Interviewer: The target is the activator of Hsp90 ATPase 1 family protein from Toxoplasma gondii: MATQICVEELFAVPAHVLYEAFLDPHQMMRVGLGAPAEIDPKVGGRFSWFNKSIEGEITALTPNKEIQEKWRFAEWEPMVYSDVKMKFDAEESDTTRLTIEQSGIPLTDKFGNGNCDVRVREGWRQHILDRFEKVLGYPRQK

The starting antibody Fv is: VH: QVQLVQSGAEVKKPGASVKVSCKAFGYTSTLYDIHWVRQAPGQGLEWVGWISFLYGDTNYAQKFQGRVTMTRDTSISTAYMELSRLRSDDTAVYYCARIEIFQGGMSIWGQGTMVTVSS VL: DIQMTQSPSSVSASVGDRVTIACRASESIDFFLNWYQQRPGKAPQLLIYAADFLQSGVPSRFSGSGSGTDFTLTINSLQPEDFATYYCQQYGSSLYTFGGGTKLEIK

Co-folded model of the target and the binder:
């Protein structure tokens, strides 16, 4: 059995700014508050974030519009990946709607801990999107 | 609620080795690093090194290179620090501390292990 | 290694005072700096991480600021339980270092 989540935020920056932040290892490292990050920003390229606690592979790139990934926490059972689709929809000048859809999230990690979907959703909001604003300086709109 | 519990105090002679353990109780995870920090009597904090609990990678302060080995056993949620060729100025309280990978600081500390090196 | 210079080495203040403790890095560490409190006979406790993020459970009278090489910890409205030694700690490189500490004494 698997679950899915959807997270949405409106940022007062152009689409290319958000899109490039997800493909730039320096911006990823700053969002990680100094934790190592690596990415080969091409289809088939591997990435890791938060000192390899998150890892995966880029499966599709549409410049400034969409990123798709195989994505996992390292604590999930070996070879278990979720599918992530990040959409960057430019709205009125200077704003972009970021939508993150993630499916195939396992019910439990390899230690039997539940609520993987809650932890993934909270991780996106608390450890990534909040930090886009606080650390990278990308203002959010409500 | 995660708690770090360290092994008991040790008295050693110069030239010996000591191995201190640090066991995590509570939520089982490997998404953290264990840092070792020591404090000589009346002195400040000194970083010894760290080990990634997830992958077992280590990094040691230059001062301890060649004398310290950090290991972990994920099946029992335990990290270890071994310091060899002890000398009197290694006398200190040795703390283990945990950095959650999604945070930047040492948020959970063990109670400390006094290591006394005397002839 | 990145050296951390902490000042002052000690400070005396009264309950209710605002206290500021400074920490300077020998080279830029961006915002990769933590602050710890250590009460006598106790293990250190995290107060502030990543320069200005307040750790859960820490009173809001504590705050951090700074980036690059110059950082401050501020305690607004000092309380008797704040008598302790405070340490900064950098992680701008793979080799972490602590400042020398600031002992806060209540007048």
């Amino acid at each position: 059995m698997a679950t899915q989540i959807c997270v949405e935020e409106l940022f007062a920056v152009p689409a290319h700014v958000l899109y490039e932040a997800f493909l730039d290892p320096h911006q990823m490292m700053r969002v990680g508050l100094g934790a190592p990050a690596e990415i080969d920003p091409k289809v088939g390229g591997r990435f890791s974030w938060f000192n390899k606690s998150i890892e995966g592979e880029i499966t599709a790139l549409t410049p400034n519009k969409e990123i798709q990934e195989k994505w996992r926490f390292a604590e999930w059972e070996p070879m278990v990946y979720s599918d992530v689709k990040m959409k960057f929809d430019a709205e009125e000048s200077d704003t972009t709607r970021l939508t993150i859809e993630q499916s195939g999230i396992p019910l439990t990690d390899k230690f039997g801990n539940g609520n993987c979907d809650v932890r993934v959703r909270e991780g996106w909001r608390q450890h990534i999107l909040d930090r886009f604003e606080k650390v990278l300086g990308y203002p959010r709109q409500k | 609620q995660v708690q770090l519990v360290q092994s008991g105090a040790e008295v050693k002679k110069p030239g010996a080795s000591v191995k201190v353990s640090c066991k995590a109780f509570g939520y089982t995870s490997t998404l953290y690093d264990i840092h070792w920090v020591r404090q000589a009597p009346g002195q400040g904090l000194e970083w010894v090194g760290w080990i990634s609990f997830l992958y077992g990678d280590t990094n040691y302060a230059q001062k301890f290179q060649g004398r310290v080995t950090m290991t972990r056993d994920t099946s029992i949620s335990t990290a270890y620090m071994e310091l060899s060729r002890l000398r009197s100025d290694d006398t200190a309280v040795y703390y283990c501390a945990r950095i959650e990978i999604f945070q930047g600081g040492m948020s959970i500390w063990g109670q400390g292990t006094m290591v006394t090196v005397s002839s | 290694d990145i050296q951390m210079t902490q000042s002052p080495s000690s400070v005396s203040a009264s309950v209710g005072d605002r206290v500021t403790i400074a920490c300077r890095a020998s080279e830029s560490i961006d915002f990769f700096l933590n602050w710890y409190q250590q009460r006598p006979g106790k293990a250190p406790q995290l107060l502030i991480y990543a320069a200005d993020f307040l750790q859960s459970g820490v009173p809001s009278r504590f705050s951090g600021s700074g980036s690059g090489t110059d950082f401050t910890l501020t305690i607004n409205s000092l309380q008797p339980e704040d008598f302790a030694t405070y340490y900064c700690q950098q992680y701008g490189s793979s080799l972490y270092t602590f400042g020398g500490g600031t002992k806060l004494e209540i007048k």

Designer: All structures and binding effects described here are computed predictions, not laboratory measurements.

Interviewer: With each chain numbered sequentially, and H: and L: marking the antibody's heavy and light chains, the first trial is L:Asp30Pro. This CDR-L1 aspartate forms a salt bridge with target Arg30. Does the mutation improve predicted binding?

Designer: No, the variant is predicted to bind far worse. Proline makes no lasting contact with the target, although H:Phe102 gains contact with target Ser53. Losing the charge pair probably hurts, and proline may also strain the loop.

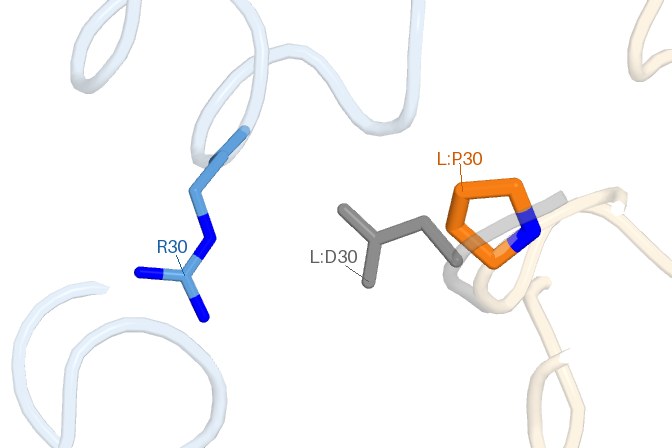
L:Asp30Pro beside target Arg30, with the old side chain gray, the new one orange and the target blue. These views use one predicted model apiece and draw its polar contacts as dashes; some don't hold up in repeat predictions, and the text doesn't count them.

Interviewer: Nearby, L:Phe32 rests against target Met29, Leu33 and Gly34. Is L:Phe32Ile deleterious in the model?

Designer: Yes, it is predicted to be deleterious. Isoleucine reaches only Gly34. Elsewhere, H:Asp33 gains a hydrogen bond to target Asn51, but CDR-H1 loses hydrogen bonds to target Asn113 and Arg119, and L:Phe53 leaves target Leu33. The broad ring probably covers this nonpolar patch better.

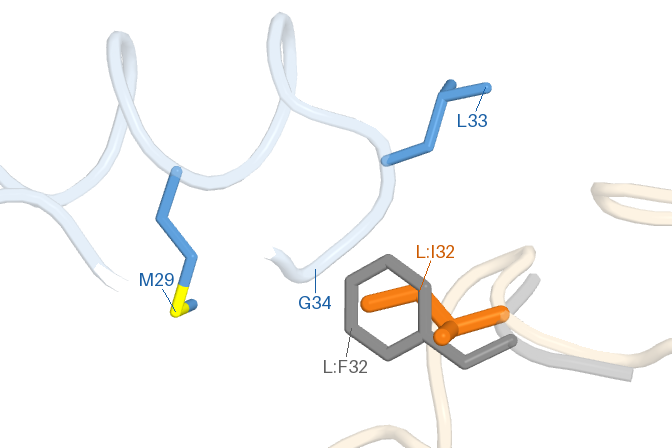
L:Phe32Ile with target Met29, Leu33 and Gly34.

Interviewer: Back to the aspartate paired with target Arg30. Does L:Asp30Ile strengthen modelled binding?

Designer: No, modelled binding gets weaker. Isoleucine only grazes Arg30. Both replacements tried here remove the negative charge and lose ground, which suggests that the salt bridge itself matters.

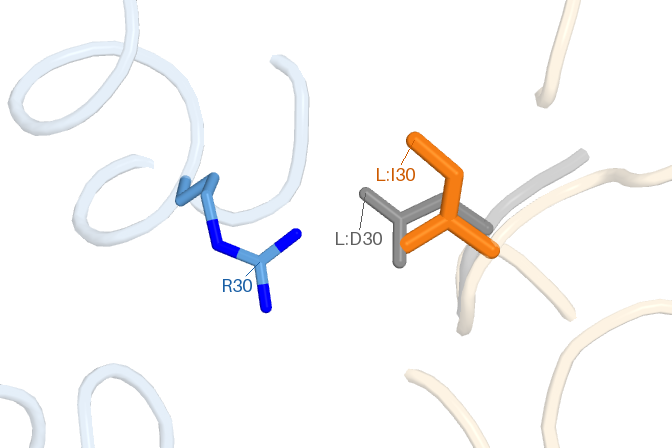
L:Asp30Ile with target Arg30.

Interviewer: Next is H:Leu54Tyr + H:Phe102Tyr + L:Phe31Asp. H:Leu54 touches target Ala74. H:Phe102 sits against target Phe50, Phe73 and His127, its backbone hydrogen-bonding to Arg131. L:Phe31 covers target Arg30, Leu33 and Val135. Is this variant predicted to bind worse than the incumbent, still the starting design?

Designer: Yes, the prediction is far worse. H:Tyr54 adds hydrogen bonds to target Lys110 and the Ala74 backbone, while H:Tyr102 trades target Phe73 for Gly123. L:Asp31 gives up the hydrophobic contacts and pairs with target Arg30, which L:Asp30 releases. L:Ala50 also loses target Leu33. The light-chain disruption is a plausible cause, but this trial cannot separate the mutations.

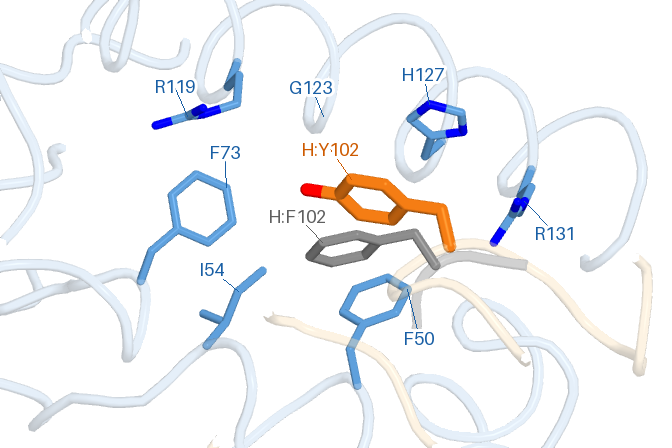
H:Phe102Tyr among target residues including Phe50, Phe73, Gly123, His127 and Arg131.

Interviewer: In CDR-H2, H:Tyr55 lies against target Lys52 and hydrogen-bonds to its backbone. Does H:Tyr55Asp make for better predicted binding?

Designer: Yes, predicted binding goes up, and this becomes the incumbent. Aspartate only brushes Lys52, so the contacts alone don't explain the gain. A negative charge near that lysine may be favorable.

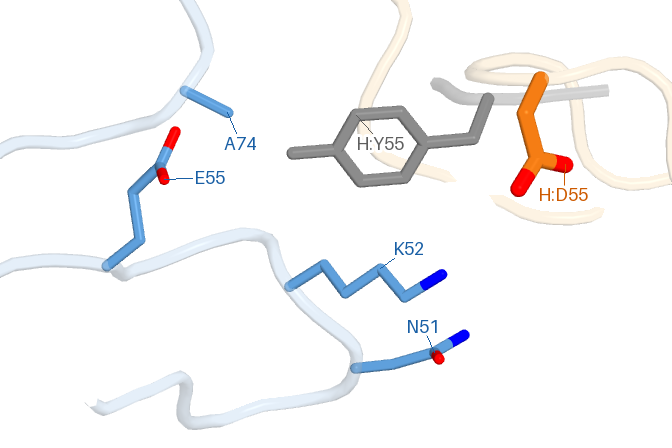
H:Tyr55Asp with target Asn51, Lys52, Glu55 and Ala74.

Interviewer: H:Gly104, in CDR-H3, has no consistent contact with the target. Is H:Gly104Met expected to be deleterious?

Designer: No, it is predicted to be advantageous, and it joins H:Tyr55Asp in the incumbent. Methionine reaches target Leu33 and Ala35. Its flexible, nonpolar side chain probably fills space that glycine leaves empty.

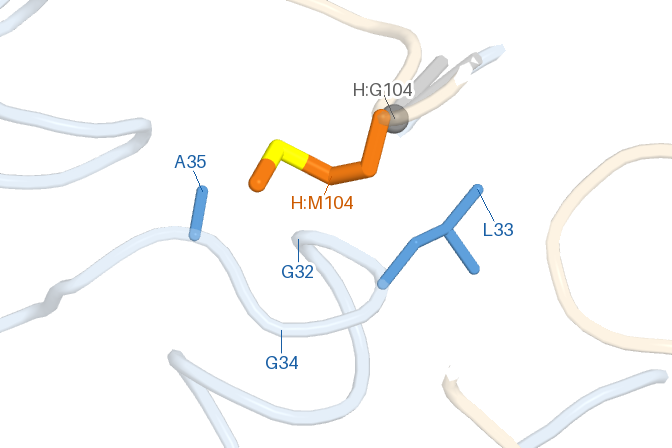
H:Gly104Met with target Gly32, Leu33, Gly34 and Ala35.

Interviewer: In CDR-H1, H:Thr28 leans on target Phe111, and its backbone hydrogen-bonds to target Asn113. Does H:Thr28Arg strengthen computed binding?

Designer: No, computed binding stays about the same, so the incumbent stands. Arginine keeps both interactions. A backbone bond needs no particular side chain, and arginine's hydrocarbon stem can presumably stand in for threonine against the ring.

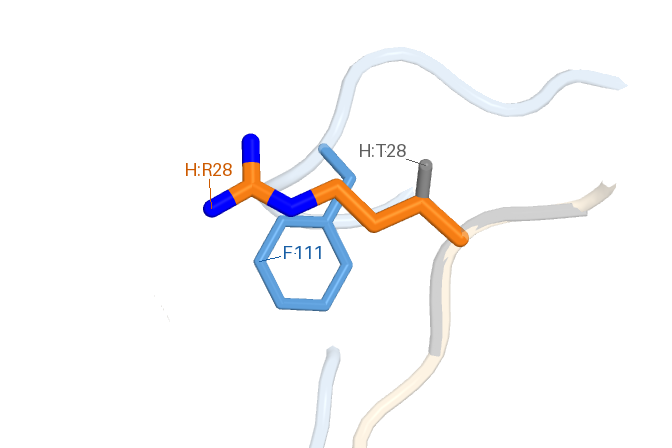
H:Thr28Arg with target Phe111.

Interviewer: H:Phe53, in CDR-H2, has no regular partner on the target. Is the H:Phe53Ile variant modelled as a worse binder than the incumbent?

Designer: No, their predictions are comparable, and the mutation is not kept. Isoleucine doesn't engage the target either, which probably explains the tolerance.

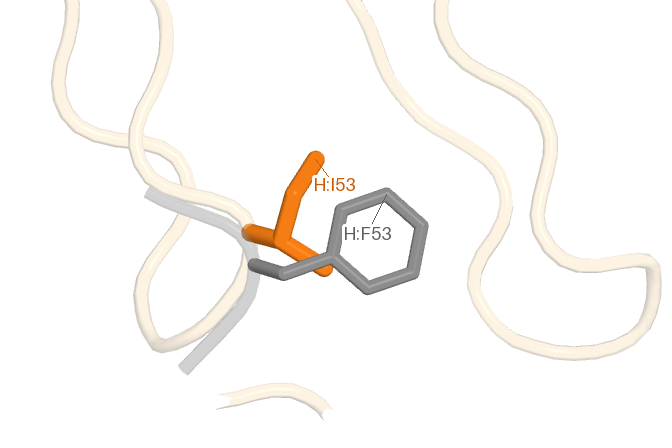
H:Phe53Ile, with no target residue near enough to draw.

Interviewer: H:Tyr27, in CDR-H1, touches target Asn113 and hydrogen-bonds to target Arg119. Does H:Tyr27His make the antibody bind better in the model?

Designer: No, modelled binding is about level, and tyrosine stays. Histidine holds no stable contact. H:Thr28 and H:Thr30 lose their backbone bonds to target Asn113 and Glu75, and H:Thr30 leaves target Phe111, while H:Leu31 picks up target Ala74. The contacts don't explain why these losses cost so little.

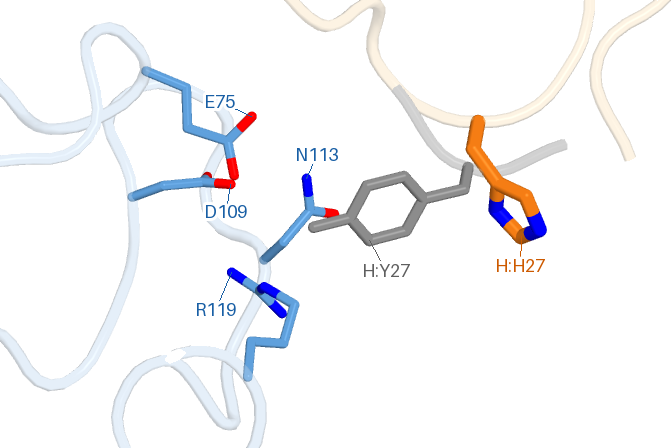
H:Tyr27His with target Glu75, Asp109, Asn113 and Arg119.

Interviewer: In the same loop, H:Asp33 just skims target Asn51. Is H:Asp33His deleterious to predicted binding?

Designer: No, the prediction is neutral, and the incumbent is unchanged. Histidine forms a hydrogen bond to Asn51, but that may merely replace a bond to water.

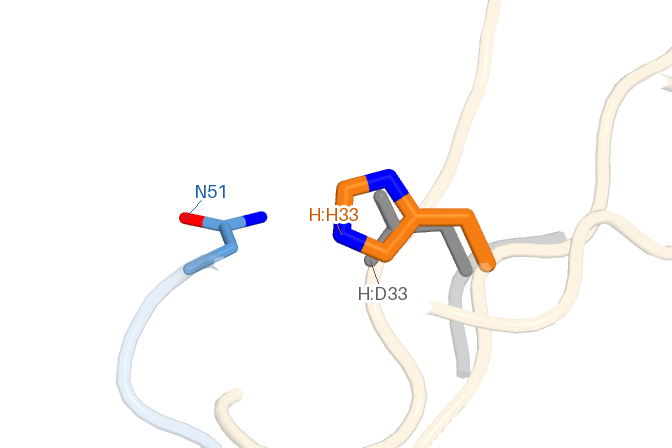
H:Asp33His with target Asn51.

Interviewer: Now L:Phe31Asp comes alone, replacing the ring that lies over target Arg30, Leu33 and Val135. Is it expected to strengthen binding?

Designer: No, predicted binding weakens. This time the aspartate finds no steady partner. The salt bridges from L:Asp30 to target Arg30 and from L:Asp52 to target Lys134 also disappear, though the heavy chain gains packing against target Phe73 and Arg119. A charge probably suits this hydrophobic patch poorly, and it may repel the nearby aspartates.

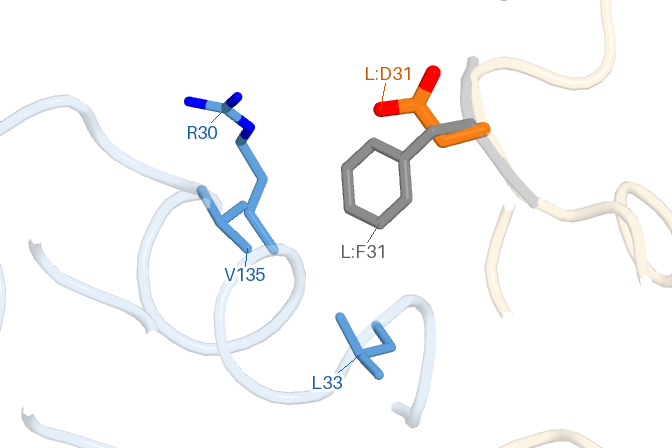
L:Phe31Asp with target Arg30, Leu33 and Val135.

Interviewer: In CDR-L2, L:Phe53 nestles against target Leu33, Lys134 and Val135. Is the L:Phe53Leu variant computed to bind worse than the incumbent?

Designer: Yes, it is computed to be worse. Leucine retains only Leu33, and the salt bridge between L:Asp52 and target Lys134 is lost. Being hydrophobic seems insufficient here without the ring's reach.

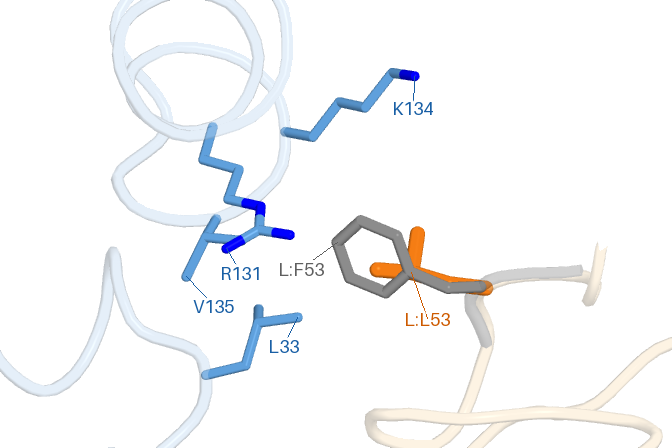
L:Phe53Leu with target Leu33, Arg131, Lys134 and Val135.

Interviewer: Take H:Asp33Phe + L:Ile29Val + L:Phe31Ile. H:Asp33 hardly meets target Asn51, L:Ile29 has no persistent target contact, and L:Phe31 spans target Arg30, Leu33 and Val135. Does the combination improve predicted binding?

Designer: No, it is predicted to bind worse. H:Phe33 settles against Asn51, L:Val29 stays out of contact, and L:Ile31 keeps only Val135. Losing the ring at L:31 is a likely cause, consistent with L:Phe31Asp, but no mutation is isolated here.

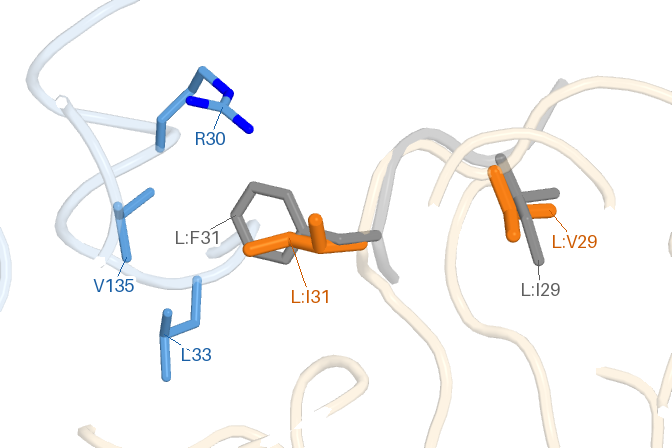
L:Phe31Ile and L:Ile29Val with target Arg30, Leu33 and Val135.

Interviewer: Consider H:Thr28Arg + H:Asp33Phe + H:Ile99Ala. H:Thr28 contacts target Phe111 and Asn113, H:Asp33 grazes target Asn51, and H:Ile99, in CDR-H3, has no settled target contact. Is this set deleterious in the model?

Designer: No, it is predicted to be advantageous, and it becomes the incumbent. The mutated positions show essentially the same contacts as before. Elsewhere, hydrogen bonds appear from H:Tyr27 to target Asn113 and from H:Thr30 to target Glu75. H:Phe102 gains target Ser53, while H:Met104 loses target Leu33. The heavy-chain loops may be settling differently. H:Thr28Arg is neutral alone and the others are never tried singly, so the credit belongs to the set.

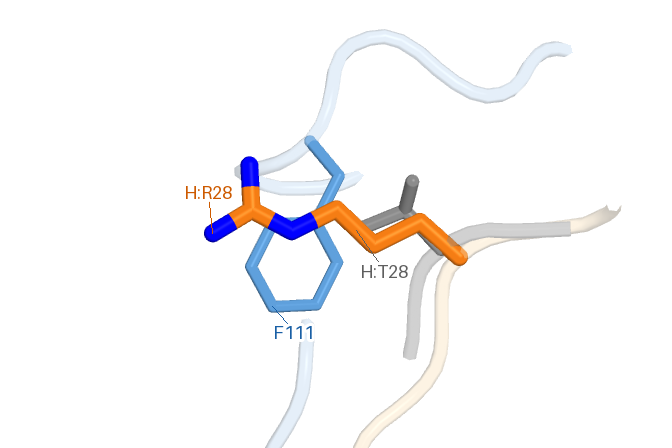
H:Thr28Arg beside target Phe111.

Interviewer: Which design is best overall?

Designer: That incumbent, carrying H:Thr28Arg + H:Asp33Phe + H:Tyr55Asp + H:Ile99Ala + H:Gly104Met and the original light chain. It is predicted to bind far better than the start, with a confidently modelled interface in which H:Asp55 forms a salt bridge with target Lys52. Its sequence is: VH: QVQLVQSGAEVKKPGASVKVSCKAFGYRSTLYFIHWVRQAPGQGLEWVGWISFLDGDTNYAQKFQGRVTMTRDTSISTAYMELSRLRSDDTAVYYCARAEIFQMGMSIWGQGTMVTVSS VL: DIQMTQSPSSVSASVGDRVTIACRASESIDFFLNWYQQRPGKAPQLLIYAADFLQSGVPSRFSGSGSGTDFTLTINSLQPEDFATYYCQQYGSSLYTFGGGTKLEIK

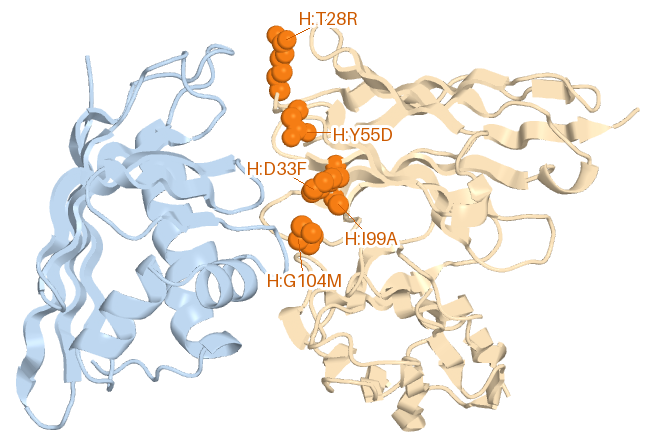
The whole final complex, with the target pale blue, the antibody pale orange and side chains that differ from the start as orange spheres.

Interviewer: What does this target want from a binder?

Designer: The predictions favor aromatic rings at L:31, L:32 and L:53, covering the hydrophobic patch around target Leu33 and Val135. They also favor acidic side chains facing the target's positive charges: L:Asp30 with Arg30, H:Asp55 with Lys52 and, judging only from contacts, L:Asp52 with Lys134.

In CDR-H3, they prefer methionine to glycine at H:104, beside target Ala35. H:Phe102 sits among target Phe50, Phe73 and His127, though it is never varied alone. CDR-H1 supplies hydrogen bonds to target Glu75, Asn113 and Arg119, yet tolerates the single changes tried at H:27, H:28 and H:33. Arginine at H:28, phenylalanine at H:33 and alanine at H:99 are favored as a group.

The predictions argue against removing the charge at L:30, putting an acid at L:31, or trading those light-chain rings for smaller aliphatic side chains.